A protein surface that mixes exposed backbone, hydrophobic side chains and positive charges poses an awkward chemical problem. A partner must cover the greasy parts while compensating every polar group that it takes out of water. The target in this case, a YaiI/YqxD family protein from Desulfobacter, presented such a surface to a 94-residue minibinder. Every structure and every verdict on binding here was computed, not measured.

Target sequence: MKIWVDADACPGVVKNILFRAADRTRVALAMVANHPIKIPQRNYITFFQVPGGFDEADNRILELLDKGDLVITSDIRLAAQVLEKEGHALNPRGHLYSKESIQEQIRMRAFKESLRDSGIDTGGPAAINQKNLSNFANHLNKWISNI

Starting binder: MSEKVIEIAEKLGDEILKLIKLEEEEEDDDWYEVVVGRKVEYDGKPKQMVGSVFYENGELKVKLALQDEKDGTEEVLKEMTAEEFIELVKKVRQ

Folding the sequences together gives this model.
């Protein structure tokens, strides 16, 4: 089993948590990006470069995903597809996606988009805080324990 | 020198040279590498050519490799100093 990271949208502090977890447990970590990235020199941490453009990283991850793999993403559409392939999806802000709630989350995202289109300010995401990072690490460690 | 090493220098040369310039301006960091890749096909099998730039014992180095597209396993083709890579790119472009 492997962890896939959509690295183009992953905050550095979250990458560091992932790197430390891979060092501790030797879990395979695949970083996917459309640009050169900095990674630890480890044979269990690998890099996949994709072309620039919409959905290129998503498509590569879905193409290579095995059942039980974990995907780190803030893209709810990718998360839904990962769950359909019996993978797991974890948001960098510590939210574990579930089949039970993901359709409601998709509807809420679409509702917020329609409010912005009509001129209502819905606010942007807040900066990542220590509670977000703790939740992320807890979900990550739980997934690692179950492999 | 193998045809695959020459091909990586041809196709990724400019990207790797840019990474060398950026890394020369940083403090020595033996723990990390900066990696660039490009999808290719050899013998009907998809691969990723990989160039990475890193410090080793205070010296800036370049590693050229081929990576399996499915499992990410890496075949290192050549390791050299950054200076040797710069010369390789010059020779390839003659």
């Amino acid at each position: 089993m492997k962890i896939w990271v959509d690295a183009d949208a992953c905050p550095g502090v979250v990458k560091n948590i992932l790197f430390r977890a891979a060092d501790r447990t030797r879990v395979a970590l695949a970083m996917v990006a459309n640009h050169p990235i900095k990674i630890p020199q480890r044979n269990y941490i690998t890099f996949f470069q994709v072309p620039g453009g919409f959905d290129e990283a998503d498509n590569r991850i879905l193409e290579l995903l095995d059942k039980g793999d974990l995907v780190i993403t803030s893209d709810i559409r990718l998360a839904a597809q990962v769950l359909e392939k019996e993978g797991h999806a974890l948001n960098p802000r510590g939210h574990l996606y579930s089949k039970e709630s993901i359709q409601e989350q998709i509807r809420m995202r679409a509702f917020k988009e329609s409010l912005r289109d009509s001129g209502i300010d819905t606010g942007g995401p807040a900066a990542i805080n220590q509670k977000n990072l703790s939740n992320f690490a807890n979900h990550l460690n739980k997934w690692i324990s179950n492999i | 020198m193998s045809e695959k090493v020459i091909e990586i220098a041809e196709k990724l040369g400019d990207e790797i040279l840019k990474l060398i310039k950026l890394e020369e301006e940083e403090e020595d960091d033996d723990w990390y590498e900066v990696v660039v890749g490009r999808k290719v096909e050899y013998d009907g099998k998809p691969k990723q050519m990989v160039g990475s730039v890193f410090y080793e014992n205070g010296e800036l180095k370049v590693k050229l490799a081929l990576q399996d597209e499915k499992d990410g396993t890496e075949e290192v083709l050549k390791e050299m100093t950054a200076e040797e890579f710069i010369e390789l790119v010059k020779k390839v472009r003659q």

In the starting model, the binder's first strand paired with the target's backbone at Ile37 and Ile39, and the preceding loop continued the pairing at Gln41. A script chose the edits, applying each to the best design so far, called the template.

## Design 1: position 29

With Asp29 to Gln, the variant was predicted to bind more weakly than the template. Asp29, in a binder loop, had formed a salt bridge with the target's Lys38. Glutamine kept the polarity but removed the charge, a plausible cause of the loss, although the variant could not be placed reliably on the target.

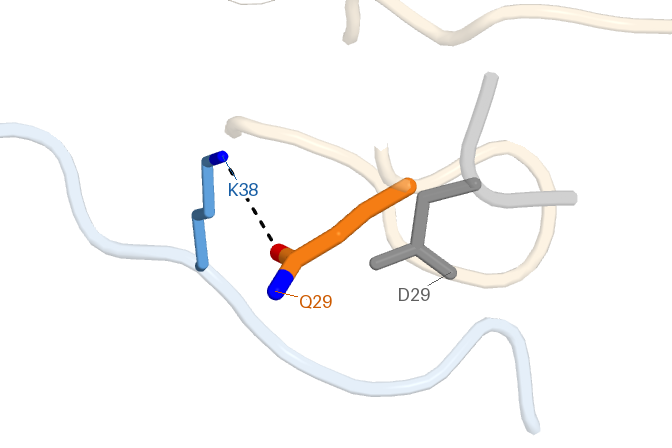
Asp29 to Gln beside the target's Lys38, with the old side chain gray, the new one orange and target residues blue. Here and below, any dashes link polar atoms that lie close in one sampled model; the text counts only contacts that most of the models share.

## Design 2: positions 33 and 71

Taken together, Glu33 to Asp and Asp71 to His appeared in the model to disfavor binding. Glu33, on the first strand, had shared backbone hydrogen bonding with the target's Ile39 and rested against its Gln41. Asp71, in a loop, had only grazed the target's Lys2. Aspartate generally suits strands poorly, but the new binding geometry was uncertain and neither edit was tested alone.

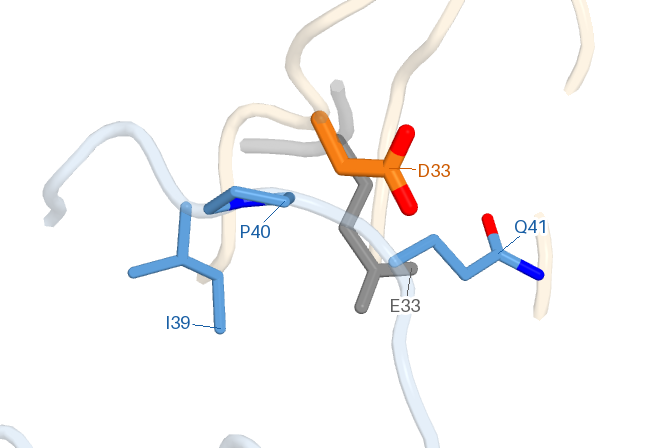
Glu33 to Asp near the target's Ile39, Pro40 and Gln41.

## Design 3: position 54

The binder with Phe54 to Thr was predicted to be a far weaker partner than the template. From the second strand, Phe54 had laid its ring against the target's Gln41. No dependable arrangement emerged for the variant; threonine was probably too small to replace that broad surface.

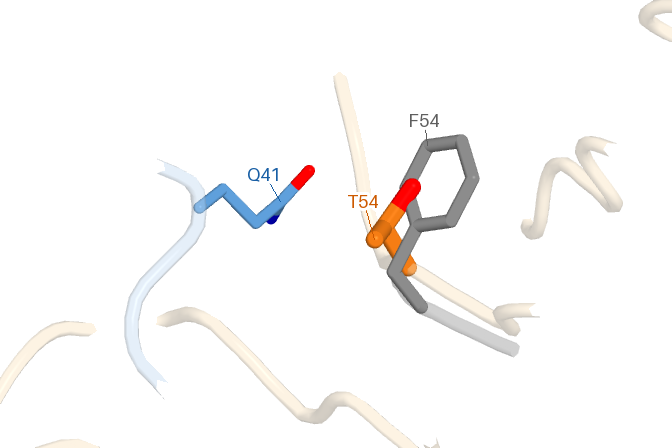
Phe54 to Thr near the target's Gln41, with the variant laid onto the earlier design's pose.

## Design 4: positions 33 and 48

The pairing of Glu33 to Leu and Gln48 to Tyr compromised predicted affinity. Gln48, on the second strand, had hydrogen-bonded to the backbone of the target's Phe47 and Gln49 and leaned on Phe48. Tyrosine lacked its amide, while leucine brought a branched hydrocarbon to the position beside the target's Gln41. The complex was poorly defined, and either change could have been responsible.

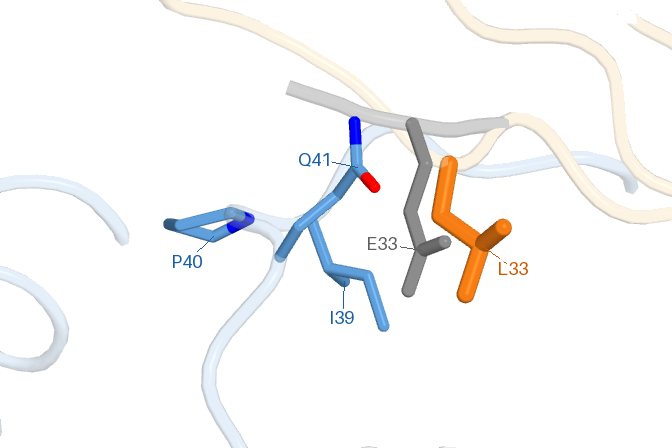
Glu33 to Leu near the target's Ile39, Pro40 and Gln41.

## Design 5: position 48

Gln48 to Leu, tried alone, impaired predicted binding. Leucine might have suited the target's nearby Phe48, but its side chain could neither donate nor accept hydrogen bonds. Although the model settled on no clear placement, the result suggested that bonding to the target's backbone mattered more here than hydrophobicity.

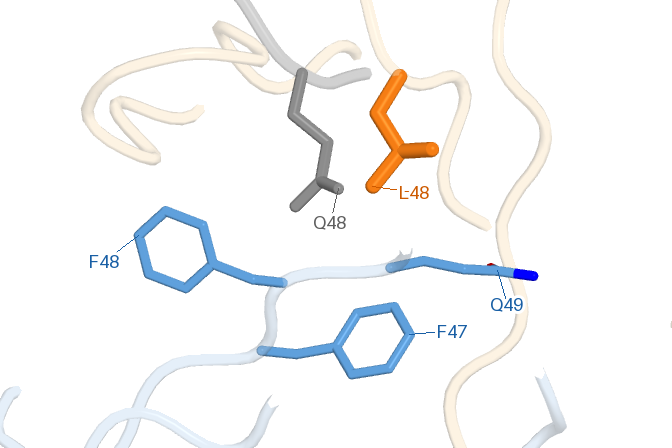
Gln48 to Leu beside the target's Phe47, Phe48 and Gln49.

## Design 6: positions 32 and 48

The model indicated that Tyr32 to Gln with Gln48 to Asp greatly weakened the interface, leaving its geometry unresolved. Tyr32, on the first strand, had nestled among the target's Phe19, Lys38, Ile39 and Pro40, a patch well suited to an aromatic ring. Glutamine offered less nonpolar surface, while aspartate at 48 was shorter than the original and had no side-chain donor. Both losses could have contributed.

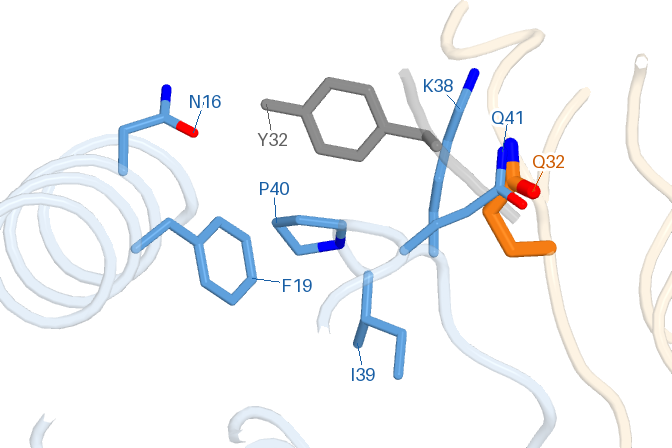
Tyr32 to Gln near the target's Phe19, Lys38, Ile39 and Pro40, with the variant laid onto the earlier design's pose.

## Design 7: position 36

With Val36 to Gly, the variant was expected to bind far more weakly than the template. The binder's Val36 had sat against the target's Pro36. Glycine removed that nonpolar side chain and probably loosened the first strand, though the predicted complex was too uncertain to separate these effects.

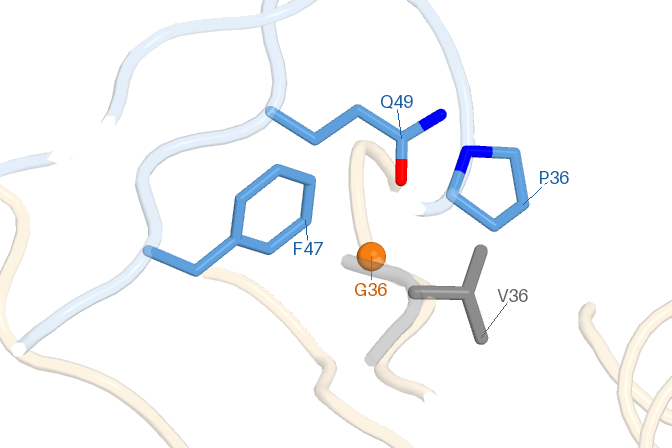
Val36 to Gly near the target's Pro36, Phe47 and Gln49.

## Design 8: positions 33 and 34

Taken together, Glu33 to Ala and Val34 to Tyr appeared in the model to favor binding strongly. Ala33 retained the backbone pairing with the target's Ile39 and the contact with Gln41, so neither required glutamate. Tyr34 lay against the target's Lys38 as valine had, perhaps covering more of its hydrocarbon stem. The binder's Glu23 also gained a salt bridge to that lysine. The credit could not be divided, and both edits entered the template.

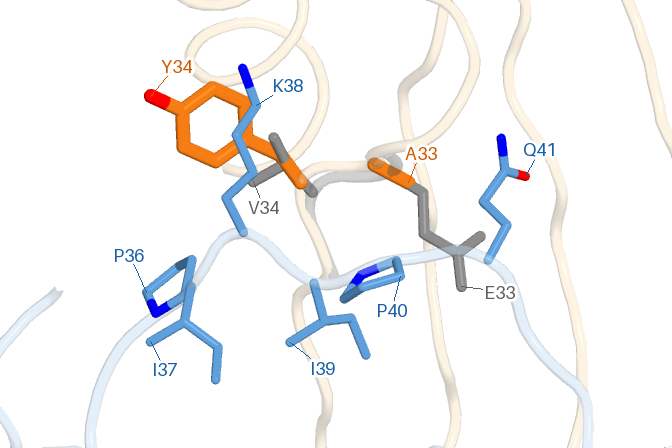
Glu33 to Ala and Val34 to Tyr along the target's Pro36 to Gln41.

## Design 9: position 33

The binder with Ala33 to Val was a far weaker predicted partner than the new template. Valine preserved the local contacts with the target's Ile39 and Gln41, yet the binder's Asp30 lost its hydrogen bond to Gln41 and Phe54 lost its packing there. Valine normally favors strands, so the likelier explanation was that its branched side chain disturbed the fit around Gln41.

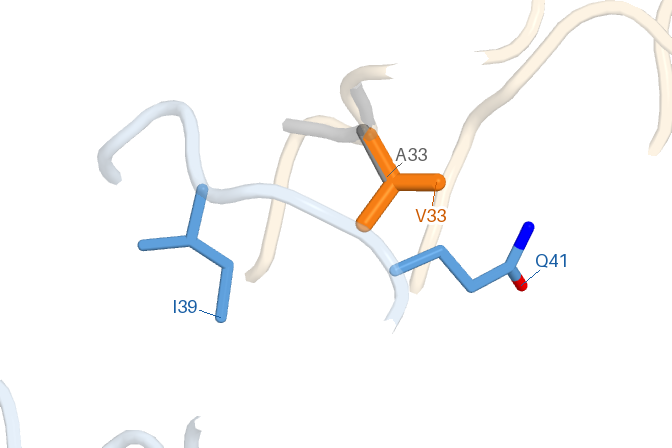
Ala33 to Val beside the target's Ile39 and Gln41.

## Design 10: positions 19 and 69

The combination of Leu19 to Gly and Glu69 to Arg severely compromised predicted affinity. Leu19, on the binder's first helix, had touched the target's Pro36, and Glu69, in a loop, had formed a salt bridge with its Arg60. Glycine could have cost both packing and helix stability, while arginine risked charge repulsion. Without a trustworthy arrangement or separate tests, both explanations remained open.

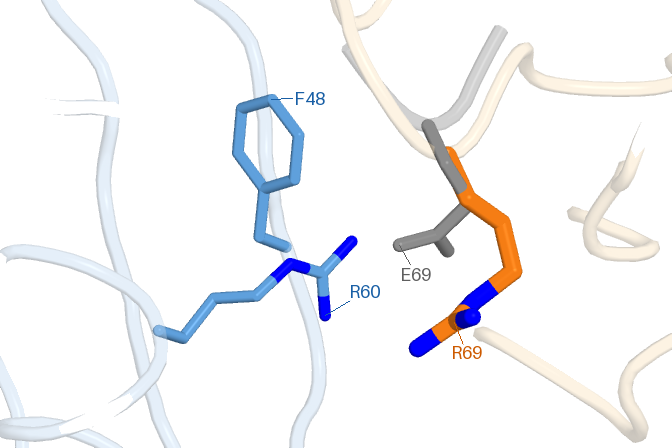
Glu69 to Arg near the target's Phe48 and Arg60.

## Design 11: position 54

Phe54 to Asp sharply impaired predicted binding, and the variant found no convincing position on the target. Like threonine earlier, aspartate put a small polar group where a ring had met the target's Gln41. The shared result suggested a need for bulk, whether to support that contact or the binder's own fold.

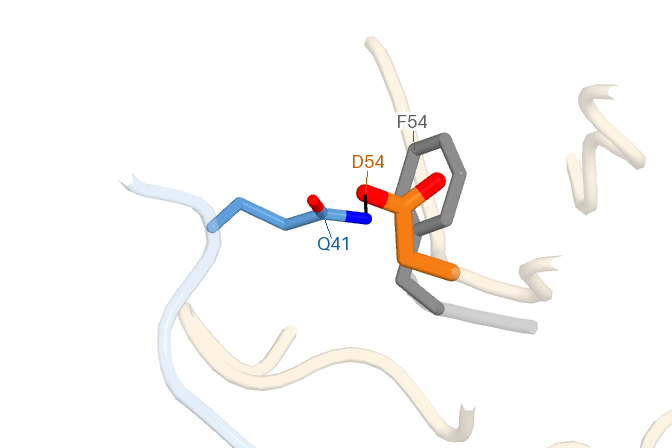
Phe54 to Asp beside the target's Gln41.

## Design 12: position 23

The model indicated that Glu23 to Tyr strengthened the interface. This helix position exchanged its salt bridge with the target's Lys38 for packing against the same residue. Lysine carries its charge on a long nonpolar stem, and covering that stem may have been worth more than an exposed ion pair. Tyr23 joined the template.

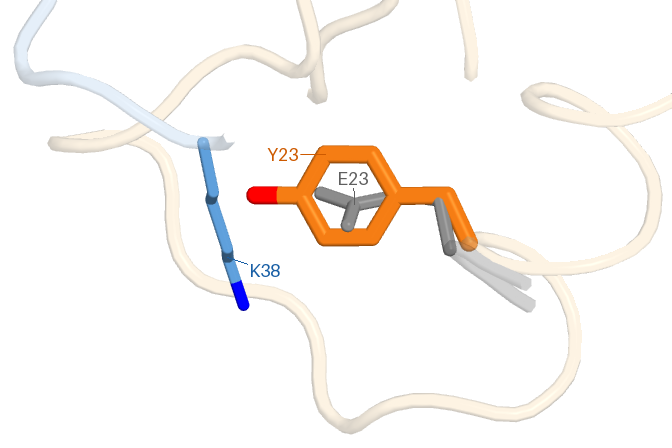
Glu23 to Tyr beside the target's Lys38.

## Design 13: positions 31 and 69

With Trp31 to Asp and Glu69 to Ile, the variant was predicted to bind more tightly than the template. Loop position 31 gave up packing on the target's Pro40, kept its backbone pairing with Gln41 and gained a salt bridge with Arg42. Ile69 surrendered the salt bridge to the target's Arg60 and only brushed Phe48, Arg60 and Leu64. The new ion pair was an attractive explanation, but an unproven one. Both edits were carried forward.

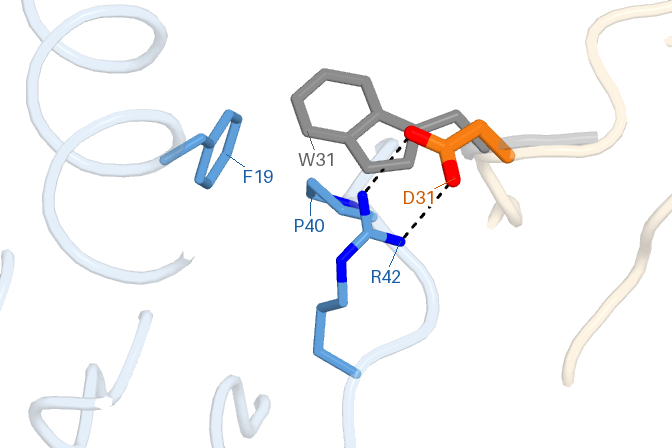
Trp31 to Asp near the target's Phe19, Pro40 and Arg42.

## Design 14: positions 39 and 49

Taken together, Lys39 to Glu and Met49 to Arg appeared neutral for predicted binding. On the first strand, Glu39 replaced a like-charge encounter with the target's Arg60 by a salt bridge. Position 49, on the binder's second strand, made no lasting target contact in either form. The contacts did not explain why better charge matching brought no gain, and the template stayed unchanged.

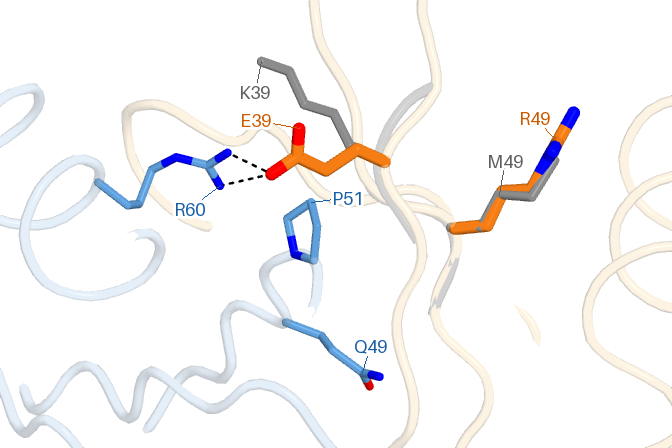
Lys39 to Glu and Met49 to Arg near the target's Gln49, Pro51 and Arg60.

## Design 15: position 48

The binder with Gln48 to Met was a far weaker predicted partner than the template. Methionine rested against the target's Gln49 but lost the hydrogen bonds to the backbone of Phe47 and Gln49. Because it resembled glutamine in length and flexibility, the missing amide was the likeliest cause, consistent with the leucine, tyrosine and aspartate variants.

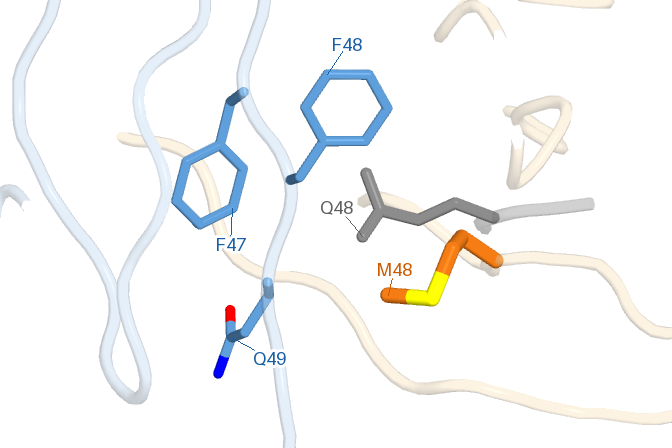
Gln48 to Met beside the target's Phe47, Phe48 and Gln49.

## What the site asked of a binder

Design 13 was the best overall, with a confidently modelled interface and far better predicted binding than the start. It carried Glu23 to Tyr, Trp31 to Asp, Glu33 to Ala, Val34 to Tyr and Glu69 to Ile.

Final binder: MSEKVIEIAEKLGDEILKLIKLYEEEEDDDDYAYVVGRKVEYDGKPKQMVGSVFYENGELKVKLALQDIKDGTEEVLKEMTAEEFIELVKKVRQ

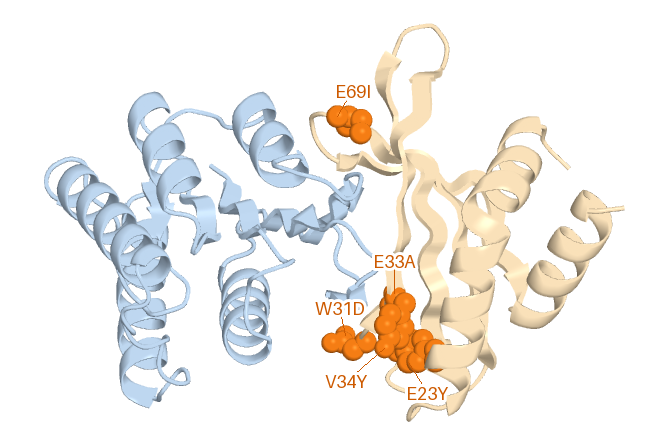
The final complex, with the target pale blue, the binder pale orange and side chains that differ from the start as orange spheres.

The predictions favored a binder whose positions 31, 33 and 35 paired with the target's backbone at Gln41, Ile39 and Ile37, with Gln48 supplying an amide to the backbone at Phe47 and Gln49. Around the target's Gln41, they preferred alanine to valine at 33 and a large ring at 54. The target's Lys38 was well served by Tyr23 and Tyr34 alongside the acidic Glu26, and its Arg42 by Asp31, although the edits at 31 and 34 were never isolated. Tyr32 covered the target's patch around Phe19, while Leu19 and Val36 supplied nonpolar contact with its Pro36.

The changes to avoid, by these predictions, were replacing the amide at 48, putting small polar residues at 54, crowding position 33, introducing glycine at 36 and, in the starting design, neutralizing Asp29. A salt bridge to the target's Arg60 appeared dispensable.